Substitutions in a nanobody against a bacterial anti-sigma factor antagonist

The target is a bacterial anti-sigma factor antagonist. The site that the nanobody faces combines helices, strands and the loops between them.

Target sequence: MEIKLETINNITILNVEGDIFAEDSMKLKDALDKLFQSNKIKVILNLDKTNVISSVGLGVILAALIKFRKYSGDICLCLVKDFVKKVLKTTKVDNIVEAYENVAAAVEALS

Starting nanobody (VHH) sequence: QVQLVESGGGLVQPGRSLRLSCAASGYISNFKYTAWYRQAPGKQRELVASIYSNGLTFYADSVKGRFTISRDNGKNTVYLQMNSLKPEDTAVYYCNVGPLSYWGQGTQVTVSS

Backbone model:
């Protein structure tokens, strides 16, 4: 799994390239921790190339989202594929995280 | 598009209670996340309490057991019941709907003897 960063205004987009297995979770956590430490706490995870997410990877995202929201930040998702949507729904994480149809919609929501 | 108006702030003595209300002009039922944040002078805005559409709540450690967040989708209103107020609760309190999307103008709460 690779992560490519983009910035639009004060919003950071993490383009996740590949599936998020348990062994990828530390890489994702480190990326989110660095953004938090830099006060870059408006974040979009672009999951257009992610077919599978592990429970550990989902836990990393949720923990970071809660932390970002403490300081008026947020983490949201975009371009979420069907299997990942099902995982979000069955774990009820879809009640906590926002997901948008595309990057532009997510940027507008965080602006 | 949602406009939010906070009310219920004021000057109170320590140990007293206030109830904040946030009236929305739009559909708060469409949002999974509603919250109260506060900002004291010289500090960054911080989460006080949040409530999700499924009823899940979170509280800052400094307010746990003293504050209660609730929402009434029928009245398009979010509430913050603040009991046992302390001087360190002094801040402008902001209502937030749809994380980061919509903010009120704020209501001042001052706790002073």
């Amino acid at each position: 799994m690779e992560i490519k960063l983009e910035t639009i205004n004060n919003i950071t987009i993490l383009n996740v390239e590949g599936d998020i297995f348990a062994e990828d979770s530390m890489k994702l956590k480190d990326a989110l921790d660095k953004l938090f430490q830099s006060n870059k706490i408006k974040v979009i995870l672009n999951l257009d190339k992610t077919n599978v997410i592990s429970s550990v990877g989902l836990g990393v995202i949720l923990a970071a989202l809660i932390k970002f929201r403490k300081y008026s930040g947020d983490i949201c998702l975009c371009l979420v594929k069907d299997f990942v949507k099902k995982v979000l729904k069955t774990t009820k994480v879809d009640n906590i995280v926002e997901a948008y149809e595309n990057v532009a919609a997510a940027v507008e929501a965080l602006s | 598009q949602v406009q939010l108006v906070e009310s219920g702030g004021g000057l109170v003595q320590p140990g007293r209670s206030l109830r904040l209300s946030c009236a929305a002009s739009g559909y708060i039922s469409n949002f999974k996340y509603t919250a109260w944040y506060r900002q004291a002078p010289g500090k960054q805005r911080e989460l006080v309490a949040s409530i999700y559409s499924n009823g899940l709540t979170f509280y800052a450690d400094s307010v746990k057991g003293r504050f209660t967040i609730s929402r009434d989708n029928g009245k398009n209103t979010v509430y913050l019941q603040m009991n046992s107020l302390k001087p360190e609760d002094t801040a402008v309190y902001y209502c937030n709907v749809g994380p980061l999307s919509y903010w009120g103008q704020g209501t001042q709460v001052t706790v002073s003897s």

All structures here, and every shift in binding, are computed predictions that no experiment has checked. Residues are numbered sequentially along each chain, not by an antibody scheme.

At the start, the binder's CDR1 and CDR2 lie against target I66, R69 and D94 to I96, while CDR3 meets target K42, R69 and S72 to D74. Framework residues add contacts along target R69 to S72. Each trial makes substitutions in the reference, meaning the best design so far, and is compared with it.

1. Q: How does K32->Q/Y33->Q in CDR1 fare? A: It underperforms the starting design by a wide margin in silico and is dropped. In the reference, binder K32 hydrogen-bonds to the backbone of target D94 and rests on target N95, while binder Y33 lies against target R69. With both glutamines the nanobody cannot be placed reliably, and neither substitution can be blamed alone.

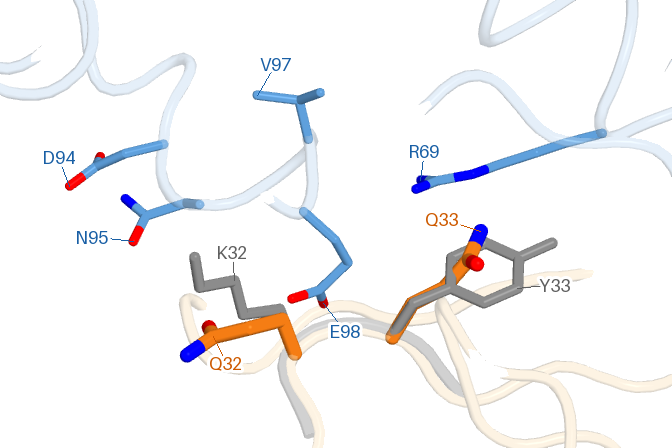
K32->Q/Y33->Q laid onto the reference pose near target R69, D94 and N95, with old side chains gray, new ones orange and target residues blue. In every panel, a dashed line is a polar contact in that particular model; the description keeps to bonds found in a majority of the models.

2. Q: What follows from Y33->R/P99->S, in CDR1 and CDR3? A: The variant is expected to be a stronger binder and becomes the reference. Binder P99 only leans on target R69 and D74, whereas serine hydrogen-bonds to D74 and touches target A109. Binder L100 gains a backbone bond to target A109 and contact with L110, and binder R45 gains a hydrogen bond to target S72. These additions may outweigh placing binder R33 against the like charge of target R69, though the two substitutions are not separated.

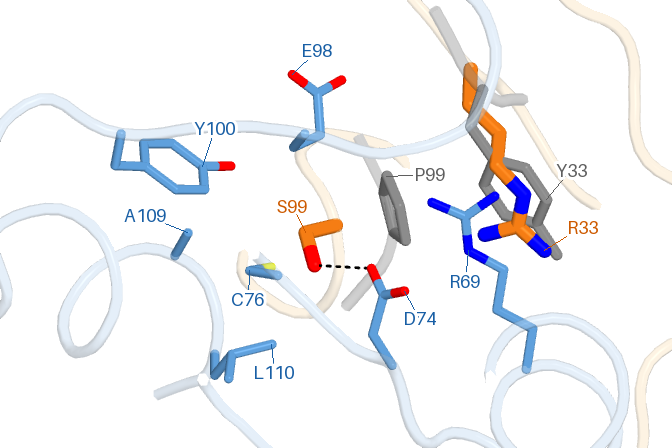
Y33->R/P99->S with target R69, D74, A109 and L110.

3. Q: What does G98->Y in CDR3 do? A: A much weaker binder is predicted, so glycine stays. The glycine only grazes target A109, and the tyrosine only grazes target Y100. Such faint contacts do not explain the result; perhaps the loop needs glycine's flexibility or small size.

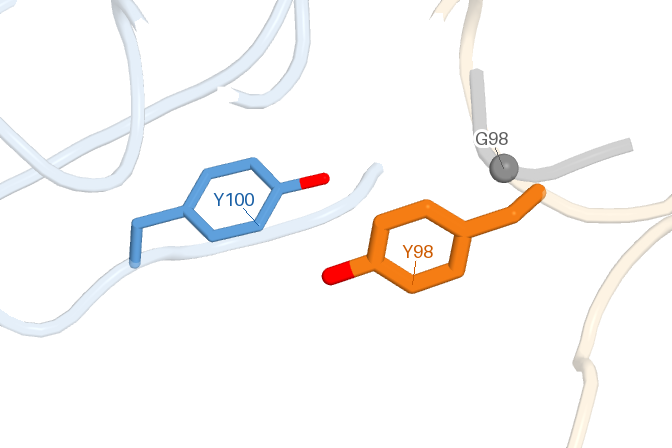
G98->Y with target Y100.

4. Q: How does N30->R/S99->P, in CDR1 and CDR3, compare? A: It roughly matches the reference in silico and is not kept. Binder position 30 has no lasting contact either way. Proline gives up the hydrogen bond to target D74 and sits against target C76 and A109. Binder R45 and S101 also lose hydrogen bonds, while binder F58 gains contact with target I66, so new packing may offset the losses.

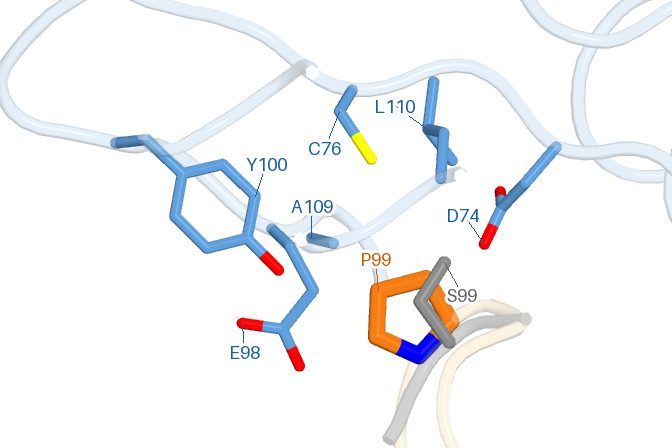
S99->P with target D74, C76 and A109.

5. Q: What happens with Y52->W in CDR2? A: The design underperforms badly in silico, and tyrosine is retained. Binder Y52 hydrogen-bonds to target R69 and packs against target I96, but with tryptophan no dependable complex emerges. The larger ring lacks the hydroxyl and may not fit the same space.

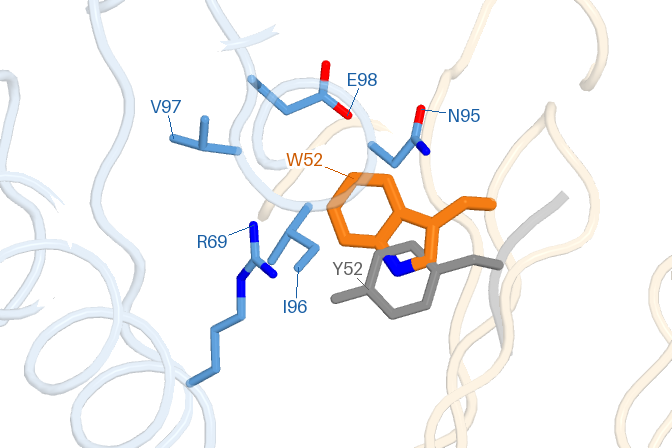
Y52->W with target R69 and I96.

6. Q: What is the effect of S99->R/S101->A in CDR3? A: The pair is expected to give a weaker binder and is discarded. Arginine forms a salt bridge with target E108 in place of serine's bond to target D74. Alanine loses the bonds that binder S101 makes to the backbone of target E108 and A109. The salt bridge apparently fails to repay these losses, although the cost of each substitution is unknown.

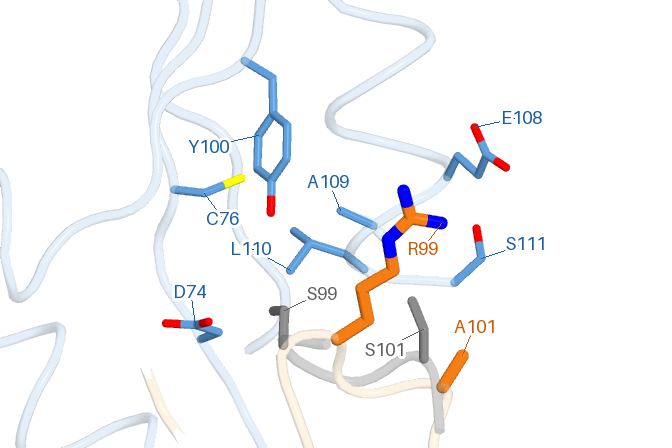
S99->R/S101->A with target D74, E108 and A109.

7. Q: How does L100->D in CDR3 fare? A: Predicted binding is far weaker, and the reference stands. Binder L100 nestles among target K42, S72, G73, D74 and L110, and its backbone bonds to that of target A109. The aspartate variant has no trustworthy placement, plausibly because it brings a negative charge beside target D74.

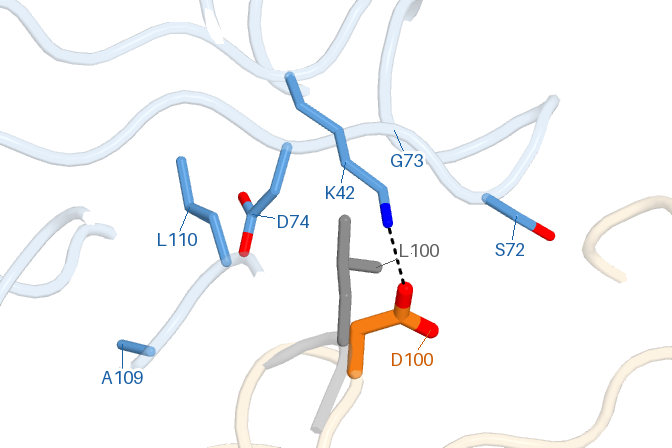
L100->D with target K42, G73, D74 and L110.

8. Q: How does L100->T fare? A: It greatly outperforms the reference in silico and replaces it. Threonine touches less of the target than leucine, keeping G73, L110 and the backbone bond to A109, but it adds a hydrogen bond to the backbone of target L110. Elsewhere, binder K32 gains a bond to the backbone of target V97, and binder W103 meets target S72. A small, neutral side chain with a hydroxyl seems to seat this loop better.

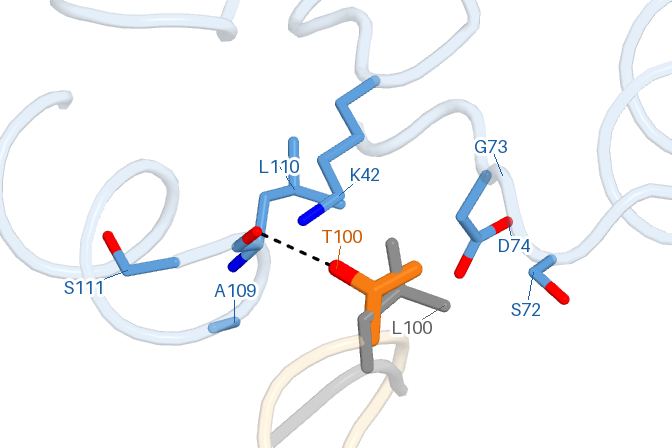
L100->T with target G73, A109 and L110.

9. Q: What does K32->Q do on its own? A: It underperforms in silico, so lysine stays. In this reference, binder K32 bonds to the backbone of target D94 and V97 and forms a salt bridge with target E98. Glutamine still hydrogen-bonds to target E98 and to the backbone of D94 and N95, but cannot form a salt bridge. This suggests that the positive charge matters.

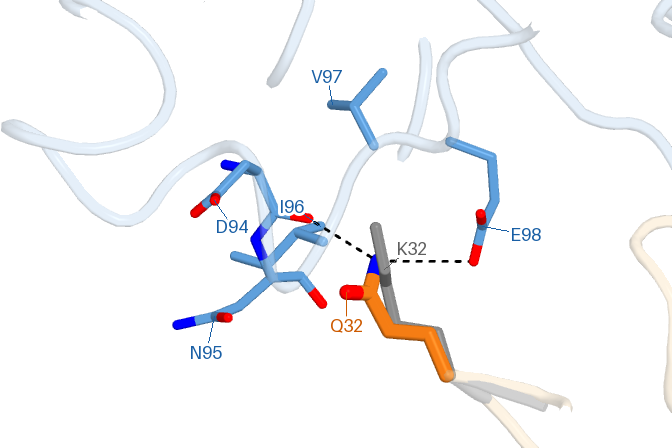
K32->Q with target D94, N95, V97 and E98.

10. Q: What follows from S99->T? A: Expected binding is about the same, and serine remains. Threonine preserves the hydrogen bond to target D74 and adds packing against target D74 and L110. Meanwhile binder T100 loses its backbone bond to target A109, and binder R45 its bond to target S72. The gains and losses may cancel.

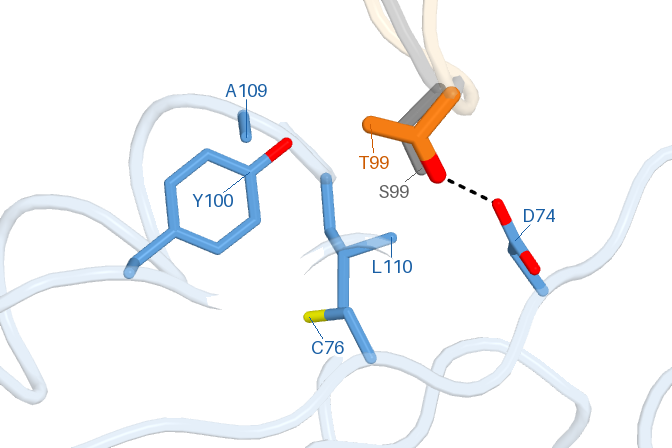
S99->T with target D74, A109 and L110.

11. Q: How does R33->K/Y52->P, in CDR1 and CDR2, compare? A: This variant is expected to be a far weaker binder and is set aside. Binder R33 and Y52 both contact target R69 in the reference, and no reliable arrangement is found once they are replaced. Lysine keeps the charge, whereas proline removes the aromatic ring and constrains the backbone. Proline is the likelier cause, but this trial does not isolate it.

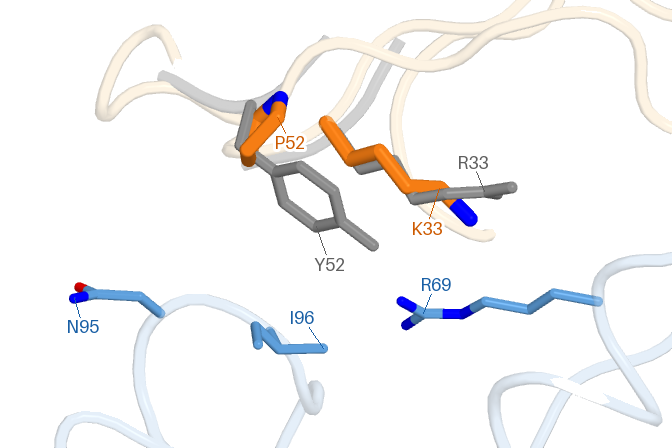
R33->K/Y52->P laid onto the reference pose, with target R69, N95 and I96.

12. Q: What happens with S101->P in CDR3? A: In silico it underperforms severely and is not carried forward. Binder S101 pairs backbone to backbone with target A109, while the proline variant cannot be positioned with confidence. Proline has no backbone NH to donate and restricts the loop's shape, either of which could break that pairing.

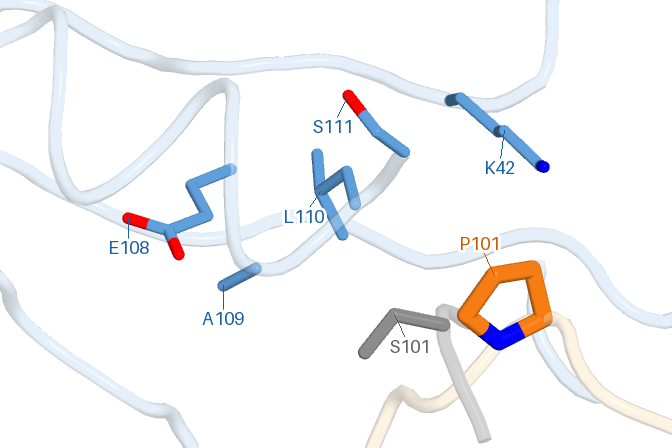
S101->P with target E108, A109 and L110.

13. Q: What is the effect of S99->F? A: A weaker binder is expected, leaving the reference unchanged. The hydrogen bond to target D74 disappears and the nanobody sits differently. The ring lies among target K42, S72, G73, D74 and L110, and the residue's backbone bonds to target S111. Its bulk probably forces the shift, and a wider spread of contacts need not mean a better fit.

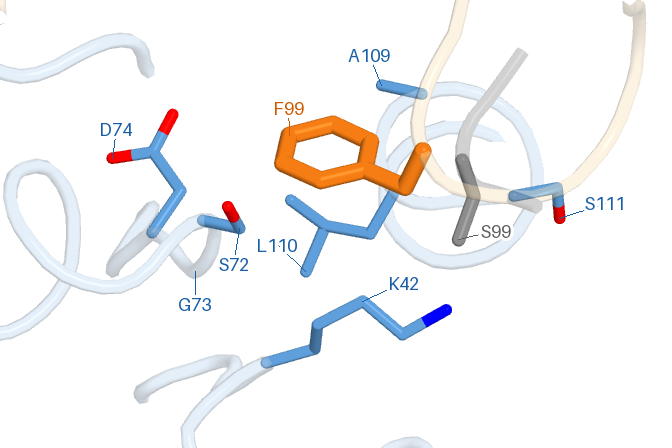
S99->F with target K42, D74, L110 and S111, the reference binder laid onto the variant's pose.

14. Q: What does S101->T do? A: It runs about level with the reference in silico and is not adopted. Threonine hydrogen-bonds to the backbone of target E108 and A109, but lacks serine's backbone pairing and packing with A109. Binder T100 picks up contact with target K42. The exchange appears to be an even one.

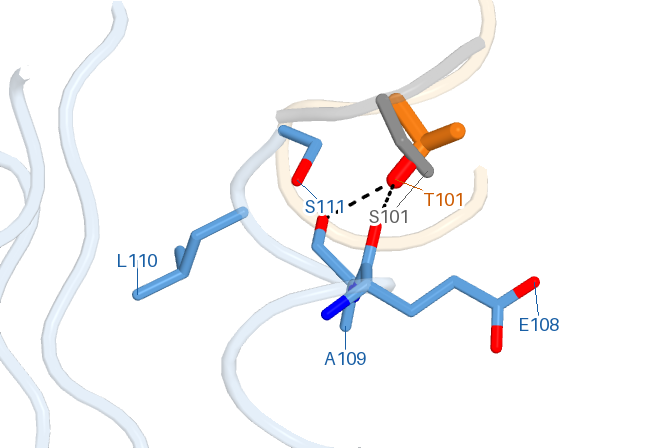
S101->T with target E108 and A109.

15. Q: How does T34->S/N54->V, in CDR1 and CDR2, fare? A: The pair outperforms in silico, and both substitutions enter the reference. Binder position 34 makes no persistent target contact, and position 54 rests on target N95 before and after. The contacts therefore do not explain the gain, and neither substitution can take the credit alone.

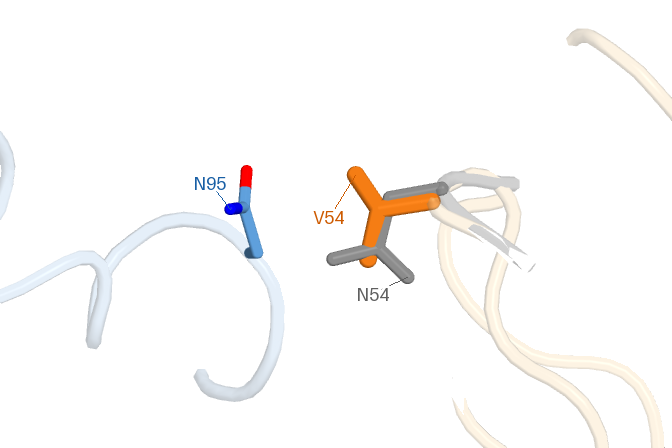
N54->V with target N95.

16. Q: What does S99->P do by itself in this reference? A: It is expected to make a much weaker binder, so serine is kept. Proline still touches target A109 but loses the bond to target D74. Binder T100 also loses its backbone bond to target A109 and its packing against L110. Proline is tolerated in trial 4, alongside binder R30 and L100, so its cost seems to depend on context, perhaps because it now unseats the neighboring threonine.

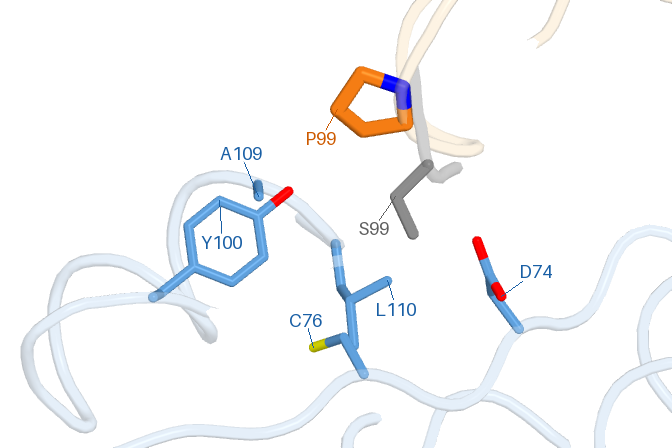
S99->P with target D74, A109 and L110.

17. Q: What follows from S101->H? A: A stronger binder is predicted, and it becomes the reference. Histidine keeps serine's backbone pairing with target A109, packs against that residue and hydrogen-bonds to the backbone of target E108 and S111. Threonine also reaches target E108 without benefit, so the advantage may lie in reaching S111 while holding on to A109.

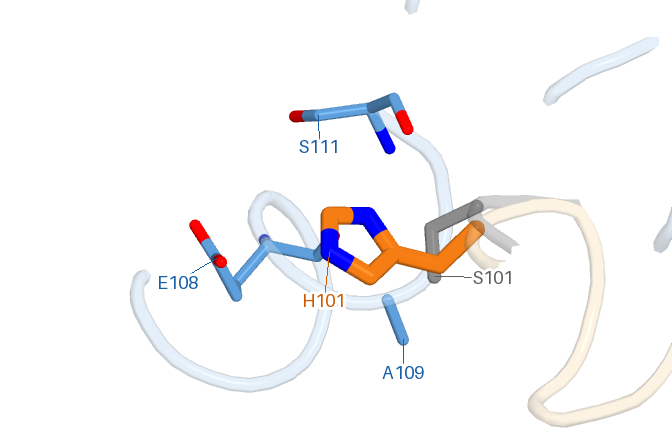
S101->H with target E108, A109 and S111.

18. Q: How does Y52->N compare? A: It underperforms in silico, and tyrosine stays. Asparagine bonds to the backbone of target N95 but gives up the bond to target R69 and the packing against I96. Together with the tryptophan and proline variants, this suggests that the position favors tyrosine's combination of ring and hydroxyl.

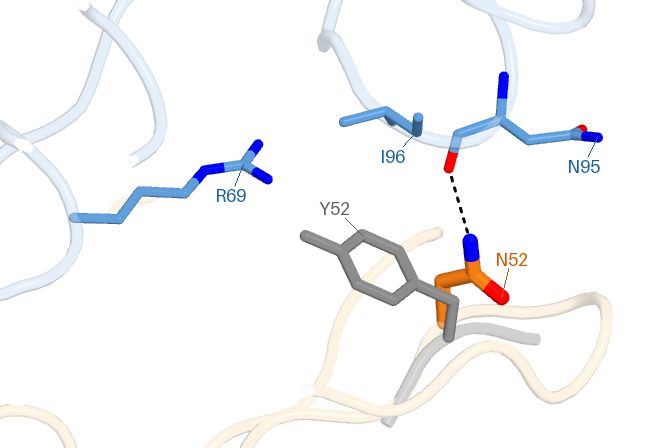
Y52->N with target R69, N95 and I96.

The best design overall is the reference from trial 17, carrying Y33->R/T34->S/N54->V/P99->S/L100->T/S101->H. It is expected to be a far stronger binder than the start, and its interface is predicted with confidence.

Final sequence: QVQLVESGGGLVQPGRSLRLSCAASGYISNFKRSAWYRQAPGKQRELVASIYSVGLTFYADSVKGRFTISRDNGKNTVYLQMNSLKPEDTAVYYCNVGSTHYWGQGTQVTVSS

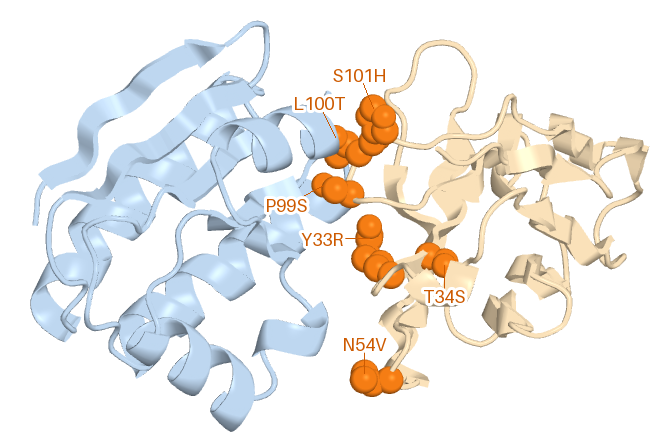
The whole final complex, with the target pale blue, the binder pale orange and side chains that differ from the start as orange spheres.

The predictions favor a CDR3 that hydrogen-bonds to the backbone of the target's last residues, E108 to S111. In the binder, that means threonine at 100 and histidine at 101, preceded by glycine at 98 and a small hydroxyl side chain at 99, serine or threonine, for target D74. They also favor a positive lysine at binder 32, near target D94, V97 and E98, and tyrosine at binder 52 for target R69 and I96. Binder R33, S34 and V54 are supported only as parts of pairs. The binder's framework residues Y37, Q44, R45, L47 and W103 cover target R69 to S72, but no trial varies them.

In the binder, the predictions disfavor bulky residues at 98 and 99, a negative charge at 100, losing the charge at 32 and replacing Y52. They also weigh against proline at 101, and at 99 in a design that carries T100.